Substitutions in a minibinder against Cmr5

The target was the CRISPR type III-B/RAMP module-associated protein Cmr5 from Actinomycetes.

Target sequence: MALQRADVDLAETAMTVLAHIRGTSENRVVSGQVLTRLARLPAQLRTSGPFPTLAFHAAKGQGDKPLDRAYAIVGAALRAQTCAVLGWTEDEPEQAIDLDFLTRLAREVQGDPLMLTRVALRLQDFSVWLRRLAEALDGEQERAKKKQAEEKREREHRERDRAEGAAADD

Starting binder sequence: SFSELSMQNPAELIKLYRKVFKEIKEAAKALLKAGKTEEEAEAEVRKEFKDDEDSRILMRFFGDDVEDAAEIEEEEEAAQ

Backbone model:
Amino acid sequence: MALQRADVDLAETAMTVLAHIRGTSENRVVSGQVLTRLARLPAQLRTSGPFPTLAFHAAKGQGDKPLDRAYAIVGAALRAQTCAVLGWTEDEPEQAIDLDFLTRLAREVQGDPLMLTRVALRLQDFSVWLRRLAEALDGEQERAKKKQAEEKREREHRERDRAEGAAADD
Amino acid sequence: SFSELSMQNPAELIKLYRKVFKEIKEAAKALLKAGKTEEEAEAEVRKEFKDDEDSRILMRFFGDDVEDAAEIEEEEEAAQ
Repeated sequence: MALQRADVDLAETAMTVLAHIRGTSENRVVSGQVLTRLARLPAQLRTSGPFPTLAFHAAKGQGDKPLDRAYAIVGAALRAQTCAVLGWTEDEPEQAIDLDFLTRLAREVQGDPLMLTRVALRLQDFSVWLRRLAEALDGEQERAKKKQAEEKREREHRERDRAEGAAADD
Repeated sequence: SFSELSMQNPAELIKLYRKVFKEIKEAAKALLKAGKTEEEAEAEVRKEFKDDEDSRILMRFFGDDVEDAAEIEEEEEAAQ
């Protein structure tokens, strides 16, 4: 019962996280770099575990380049979910993973090894939902891009016809 | 072990990640510019770093780093 409810909550949480990322993205379009890093999470967590994966995003998310920001955005989602699993209060849900967060996690896991196991299981399930939703969003954004391109070409064609018609009347 | 090392000093782990990833990105970029495919570059990077104790623990992320290097190269070429 509790495990089944936690799975439903994780799917809803993943949807909320992705909607937030979309809402804070330019033109409400999530970048391909963010979507790619979301899709990589299940494999990273499965092969390396939660702490190395969190540290990876902390290291890669330091900087101002678009790729660095993509790592920071994905790291922030992982950080927020880790805090939720552990009942940690966070002041800023968009905060990227930093050294203070990793240091606290390492210290508390040292006192309670089951804590890291719980984080590992919950982040793994969370990441699978994020990958599924990221793949769906990628398809949605591709279809929207094609539709917008078609509409733009049609508008430009009509504008050209109008301009040519106006010139011919003169 | 990597697990024990990674949690004993998170600041040192982050510095190690950044150092190793910088080295991998530079190596992968050079191989890609020399005409290697992403798959060839990843294999050569893994072979080059397989005996480095610091890099062995991080090898699970090497594929991601080589893909990142290729993405950067494609963006740089498109901007020209």

All structures and binding effects described here were predicted by computation, and none was measured.

1. The first design applied Tyr17Phe/Phe21Trp/Asp64Phe to the starting binder, the initial template. In binder helix 1, Tyr17 had hydrogen-bonded to the backbone of target Pro52 and touched Ala55, Phe56 and Ala59, while Phe21 lay against target Lys60. In helix 3, Asp64 had a salt bridge to target Arg40 and a hydrogen bond to Gln44. Predicted binding was greatly reduced. Trp21 kept its contact, but Phe17 lost the hydrogen bond and Phe64 found no stable partner. The missing polar interactions may have contributed, though no single substitution could be blamed.

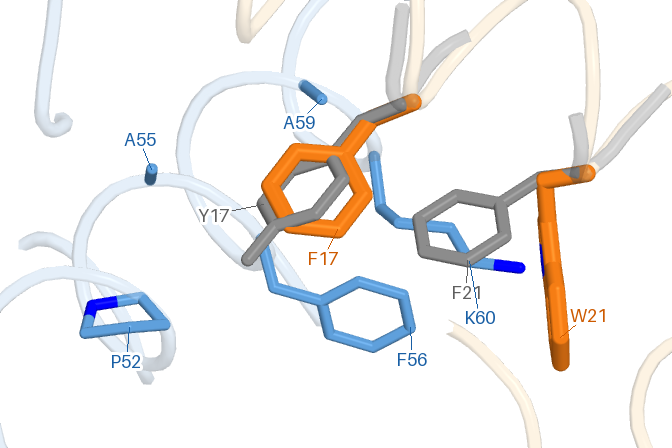
Tyr17Phe/Phe21Trp, with old side chains in gray, new ones in orange, and target Pro52, Ala55, Phe56, Ala59 and Lys60 in blue. These views use one predicted model apiece and draw its polar contacts as dashes; the text goes by what most predictions agree on, which may be fewer bonds.

2. Asp64Phe was next made alone, replacing the carboxylate that bonded to target Arg40 and Gln44. The design scored far below the template. The ring lay against target Thr36, Arg37, Arg40 and Tyr71, and binder Glu67 switched its salt bridge from target Arg40 to Arg37. In this setting, the new packing apparently did not repay the lost polar bonds.

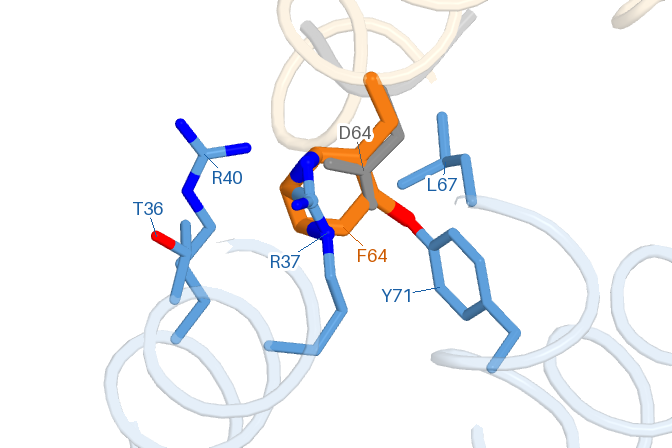
Asp64Phe near target Thr36, Arg37, Arg40 and Tyr71, with the old binder overlaid on the new pose.

3. Ser6Trp/Glu71Lys changed a loop serine touching target Phe51 and a helix 3 glutamate paired with target Arg37. Predicted affinity was much lower. The binder could not be placed reliably, so its new contacts were unknown. Crowding by the tryptophan and repulsion between lysine and arginine were both plausible causes.

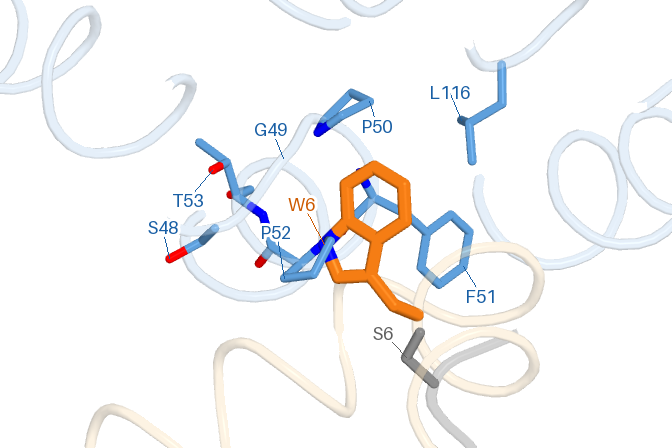
Ser6Trp overlaid on the template's pose, near target Pro50, Phe51 and Pro52.

4. Ser6Gly/Phe21Val/Asp64Asn altered the binder residues that met target Phe51, Lys60 and the Arg40 and Gln44 pair, respectively. The combination was predicted to be very harmful. No dependable arrangement of the complex emerged. Smaller side chains offer less packing and asparagine cannot form a salt bridge, so either effect might have mattered.

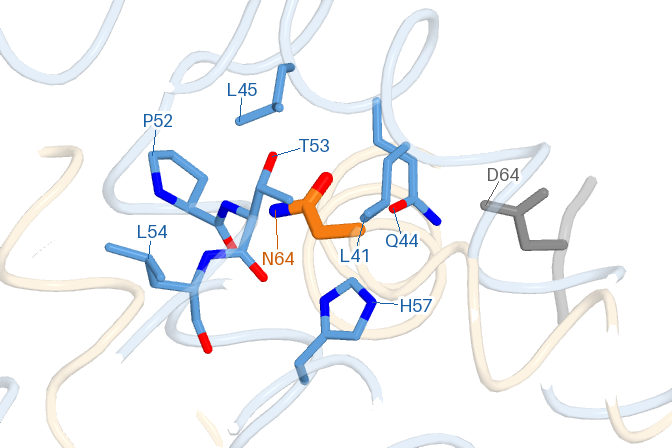
Asp64Asn overlaid on the template's pose, near target Leu41, Gln44 and Thr53.

5. Arg18Lys/Phe21Asn/Glu71Ala replaced a helix 1 arginine touching target Ala59 and Gln62, the ring beside target Lys60, and the acid paired with target Arg37. Predicted binding was reduced. Lys18 preserved the arginine's contacts and Asn21 still reached target Lys60, but Ala71 only grazed target Gln33. Binder Lys25 also came near target Lys60. A lost salt bridge and closer like charges may explain the decline.

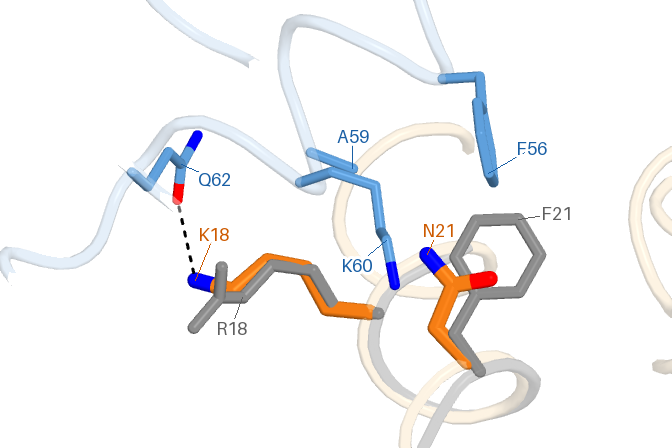
Arg18Lys/Phe21Asn with target Phe56, Ala59, Lys60 and Gln62.

6. Asp65Asn/Asp68His changed two helix 3 acids. Asp65 had paired with target Lys60, while Asp68 had formed salt bridges with target Arg37, Arg40 and Lys60, touched Leu67 and hydrogen-bonded to Tyr71. This design scored far below the template. Asn65 made no lasting contact, and His68 merely brushed target Leu67. The basic patch on the target probably needed negative charge at one or both positions.

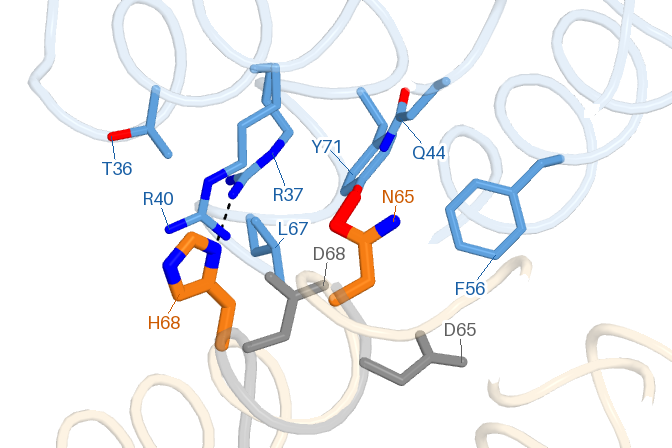
Asp65Asn/Asp68His with target Arg37, Arg40, Phe56, Leu67 and Tyr71.

7. Phe61Tyr/Asp65Trp/Asp68Met replaced the same acids, along with a helix 3 ring seated among target Gln44, Ser48, Pro52 and Phe56. Predicted affinity was lower. The binder shifted, leaving Tyr61 against target Thr47, and neither Trp65 nor Met68 held a consistent contact. The added hydroxyl, the extra bulk or the missing charges could each have displaced it.

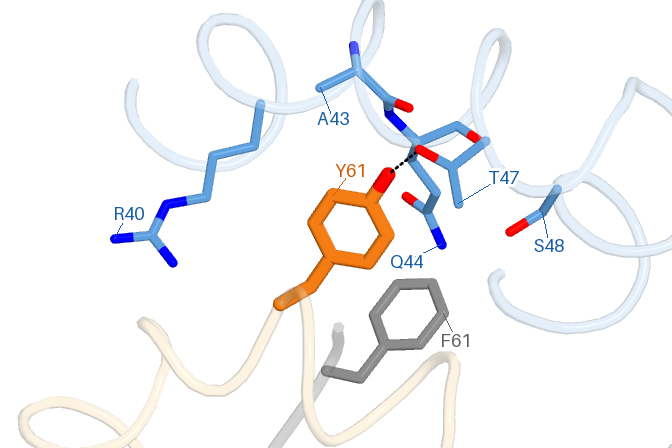
Phe61Tyr near target Gln44, Thr47 and Ser48, with the old binder overlaid on the new pose.

8. Met7Tyr/Tyr17Phe changed a loop methionine nestled against target Phe51, Val109 and Leu116, and the tyrosine bonded to the backbone of target Pro52. The pair was predicted to be harmful. Tyr7 no longer reached target Val109, and Phe17 lost both the hydrogen bond and target Ala59. A flexible methionine may fit that hydrophobic patch better than a rigid ring, though its effect was not isolated.

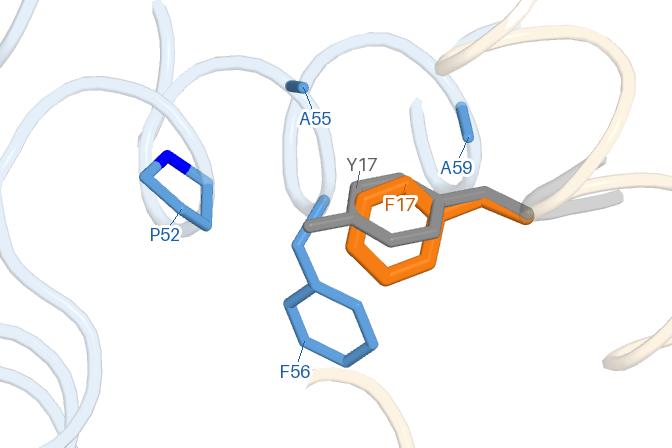
Tyr17Phe with target Pro52, Ala55, Phe56 and Ala59.

9. Leu5Lys/Tyr17Phe/Asp65Met involved a loop leucine with no regular target contact, the same tyrosine, and the acid paired with target Lys60. Predicted binding was improved, and this design became the template. Lys5 stayed free of the target, Phe17 touched target Ala55, Phe56 and Ala59, and Met65 settled against target Phe56. Trading a salt bridge for nonpolar packing on that ring was a plausible source of the gain, but the three substitutions were not separated.

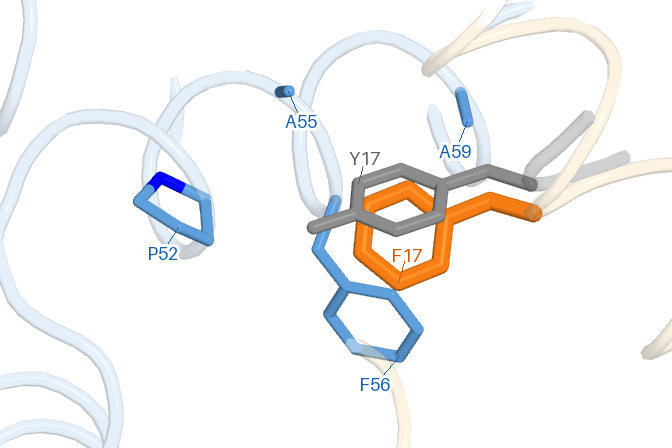
Tyr17Phe beside target Pro52, Ala55, Phe56 and Ala59.

10. Arg18Leu/Phe61Trp/Ile72Met was made on the new template. There, binder Arg18 touched target Gln62 and hydrogen-bonded to the backbone of Ala59, binder Phe61 sat among target Gln44, Ser48, Pro52, Thr53 and Phe56, and binder Ile72 in helix 3 met target Leu67. Predicted affinity was far lower. Trp61 and Met72 kept the same partners, while Leu18 retained only packing against target Ala59. The lost hydrogen bond may have mattered, but the contacts did not explain so large a drop.

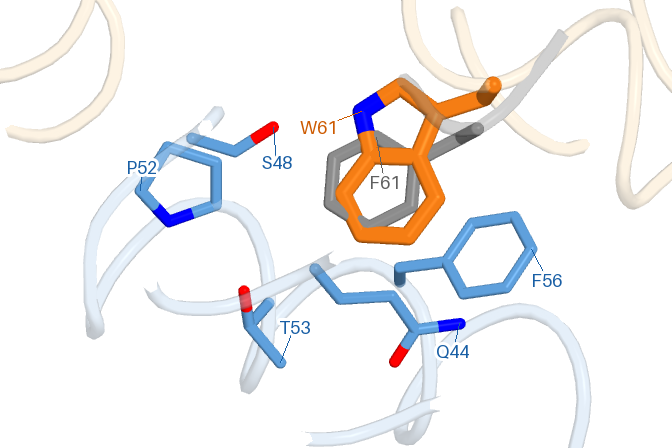
Phe61Trp with target Gln44, Ser48, Pro52, Thr53 and Phe56.

11. Phe21Trp/Asp64Phe again changed the ring against target Lys60 and the acid bonded to target Arg40 and Gln44. The design scored above the template and replaced it. Trp21 stayed on target Lys60, Phe64 lay against target Arg40 and Gln44, and binder Glu71 gained a salt bridge to that arginine. Only Leu5Lys/Asp65Met distinguished this sequence from design 1, which had fared very poorly. Perhaps the neighboring Met65 helped Phe64 settle, an example of how a substitution's value can depend on its surroundings.

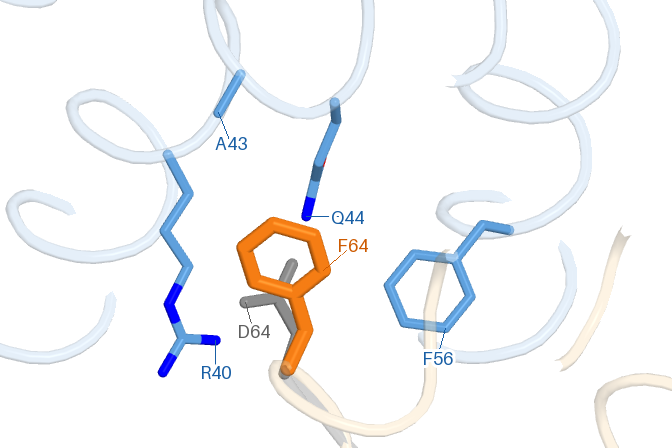
Asp64Phe with target Arg40, Ala43, Gln44 and Phe56.

12. Asp68Tyr replaced the acid that engaged target Arg37, Arg40, Lys60, Leu67 and Tyr71. Predicted binding was sharply reduced. The modelled complex was too uncertain to supply contacts, but this lone substitution tied the loss to position 68. A bulky, neutral ring probably could not stand in for a compact carboxylate among positive side chains.

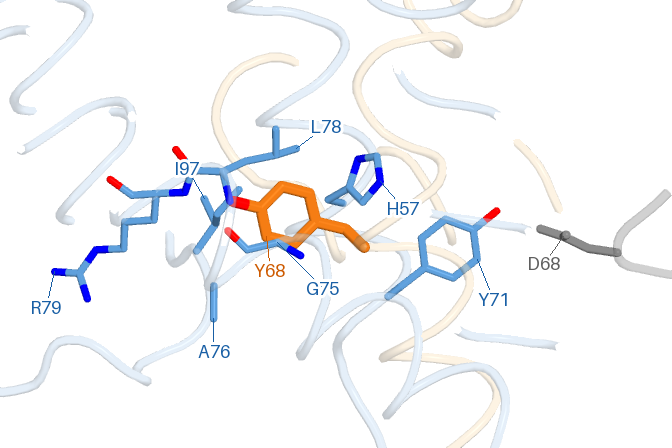
Asp68Tyr overlaid on the template's pose, near target His57, Tyr71 and Leu78.

13. Glu75Ala shortened a side chain late in helix 3 that had hydrogen-bonded to target Gln33. The substitution was predicted to be helpful and was carried into the template. Ala75 had no persistent partner, while the distant binder Phe2 gained contacts with target Pro50 and Ala120. Binder Arg18 and Arg60 lost hydrogen bonds to the target backbone. The local contacts did not account for the gain, although alanine's preference for helices may have contributed.

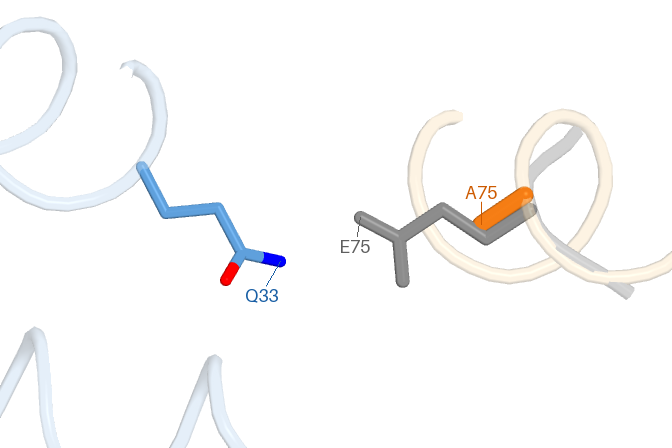
Glu75Ala with target Gln33.

14. Arg18Ile changed the arginine that now touched target Ala59 and hydrogen-bonded to Gln62. Predicted affinity was lower. Ile18 reached only target Ala59, binder Lys25 approached the like-charged target Lys65, and binder Phe2 lost its recent contacts. Position 18 seemed to benefit from a long side chain able to donate a hydrogen bond, as lysine had also done in design 5.

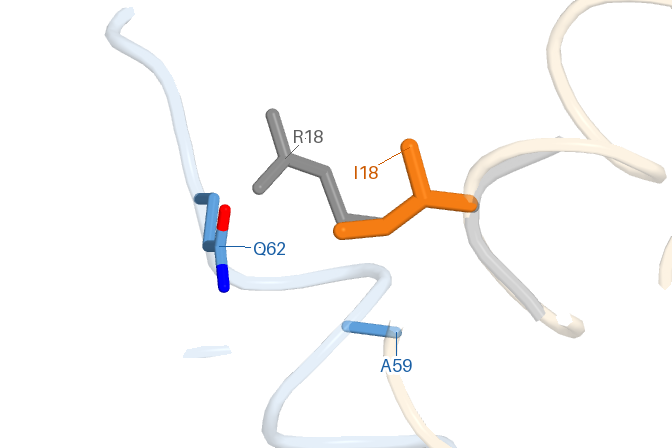
Arg18Ile with target Ala59 and Gln62.

15. Phe17Met/Asp68Tyr replaced the ring lying on target Ala55, Phe56 and Ala59, and the acid within the target's basic patch. The design scored far below the template, and its placement on the target was unresolved. Asp68Tyr alone had done similar damage and was the likely cause, so little could be learned about Met17.

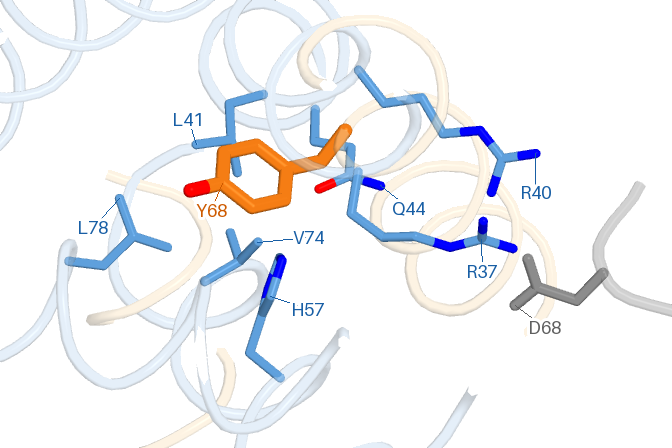
Asp68Tyr overlaid on the template's pose, near target Arg37, Arg40 and Gln44.

16. Ser6Ala/Phe17Tyr/Trp21Phe changed a serine that lightly touched target Phe51 and Pro52, and restored the original rings facing target Phe56 and Lys60. Predicted binding was reduced. Ala6 and Phe21 kept their predecessors' contacts, and Tyr17 regained the bond to the backbone of target Pro52. Binder Leu13 lost target Phe51, however, and binder Phe2 traded target Pro50 and Ala120 for Pro52. Looser packing may have been responsible.

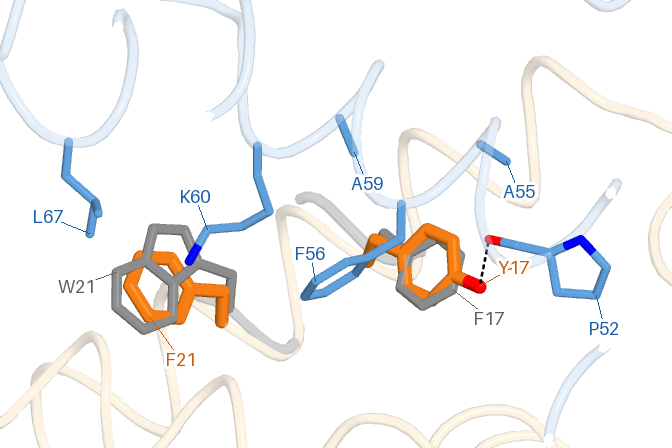
Phe17Tyr/Trp21Phe with target Pro52, Ala55, Phe56, Ala59 and Lys60.

17. Ser6Gln lengthened the loop residue that skimmed target Phe51 and Pro52. Predicted binding was essentially unchanged, and the template was retained. Gln6 rested on target Pro52, and binder Arg18 and Arg60 recovered hydrogen bonds to the backbones of target Ala59 and Thr47. The cost of ordering flexible side chains may have offset these contacts.

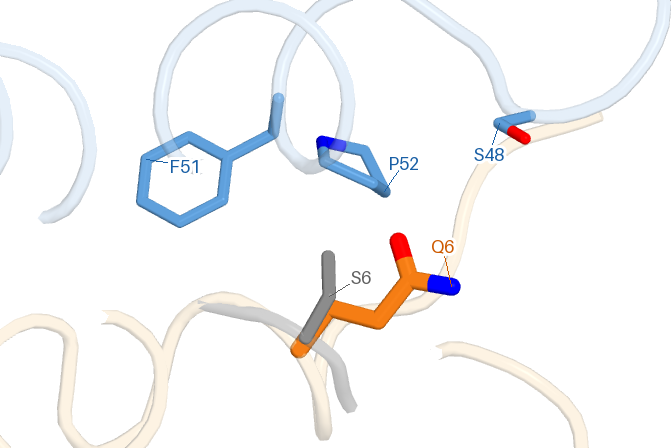
Ser6Gln with target Ser48, Phe51 and Pro52.

18. Phe17Tyr alone added a hydroxyl to the ring against target Ala55, Phe56 and Ala59. It was predicted to be harmless, but brought no clear gain and was not kept. Tyr17 preserved that packing and bonded to the backbone of target Pro52. The hydroxyl thus appeared dispensable, suggesting that the other substitutions drove the outcomes of designs 8, 9 and 16.

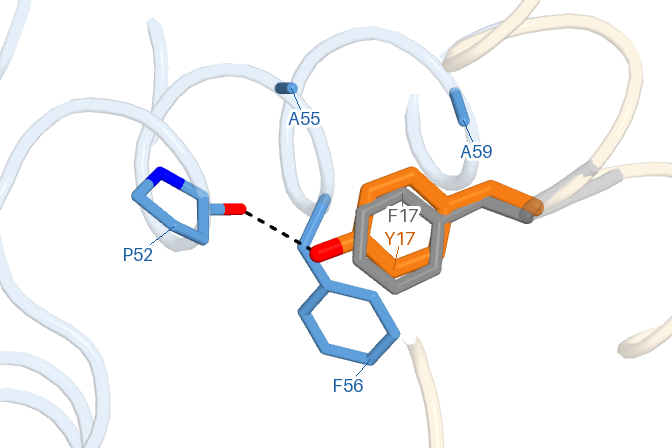
Phe17Tyr with target Pro52, Ala55, Phe56 and Ala59.

The best binder overall was design 13, carrying Leu5Lys/Tyr17Phe/Phe21Trp/Asp64Phe/Asp65Met/Glu75Ala. Its predicted binding was greatly improved over the start, and its interface was modelled with confidence.

Final binder sequence: SFSEKSMQNPAELIKLFRKVWKEIKEAAKALLKAGKTEEEAEAEVRKEFKDDEDSRILMRFFGFMVEDAAEIEEAEEAAQ

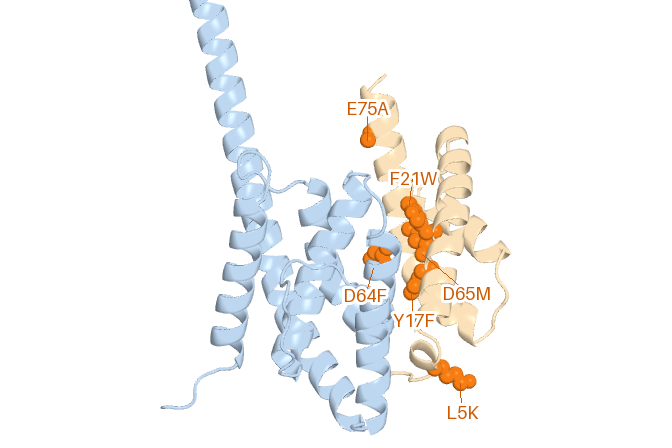
The whole final complex, with the target pale blue, the binder pale orange, and side chains that differ from the start as orange spheres.

The predictions favored a binder that covered the target's nonpolar surface and met its basic patch with acids. Binder Met7, Pro10, Leu13 and Ile14 covered the region around target Phe51, Leu99, Leu102 and Leu116, while binder Phe17, Phe61 and Met65 gathered around target Phe56. Position 17 accepted phenylalanine or tyrosine, and position 18 favored a long hydrogen-bond donor. Trp21 and Phe64, lying against target Lys60 and Arg40, were favored as a pair only once Lys5 and Met65 were present. Alanine was preferred to glutamate at position 75.

The clearest predicted need was binder Asp68, held among target Arg37, Arg40 and Lys60 and flanked by binder Glu67 and Glu71. Every design that replaced Asp68 scored below its template. The predictions also argued against aliphatic residues at binder position 18 and, more tentatively because these changes came only in combinations, against enlarging Phe61, removing the acid at 71, or placing bulky rings at 6 or 7.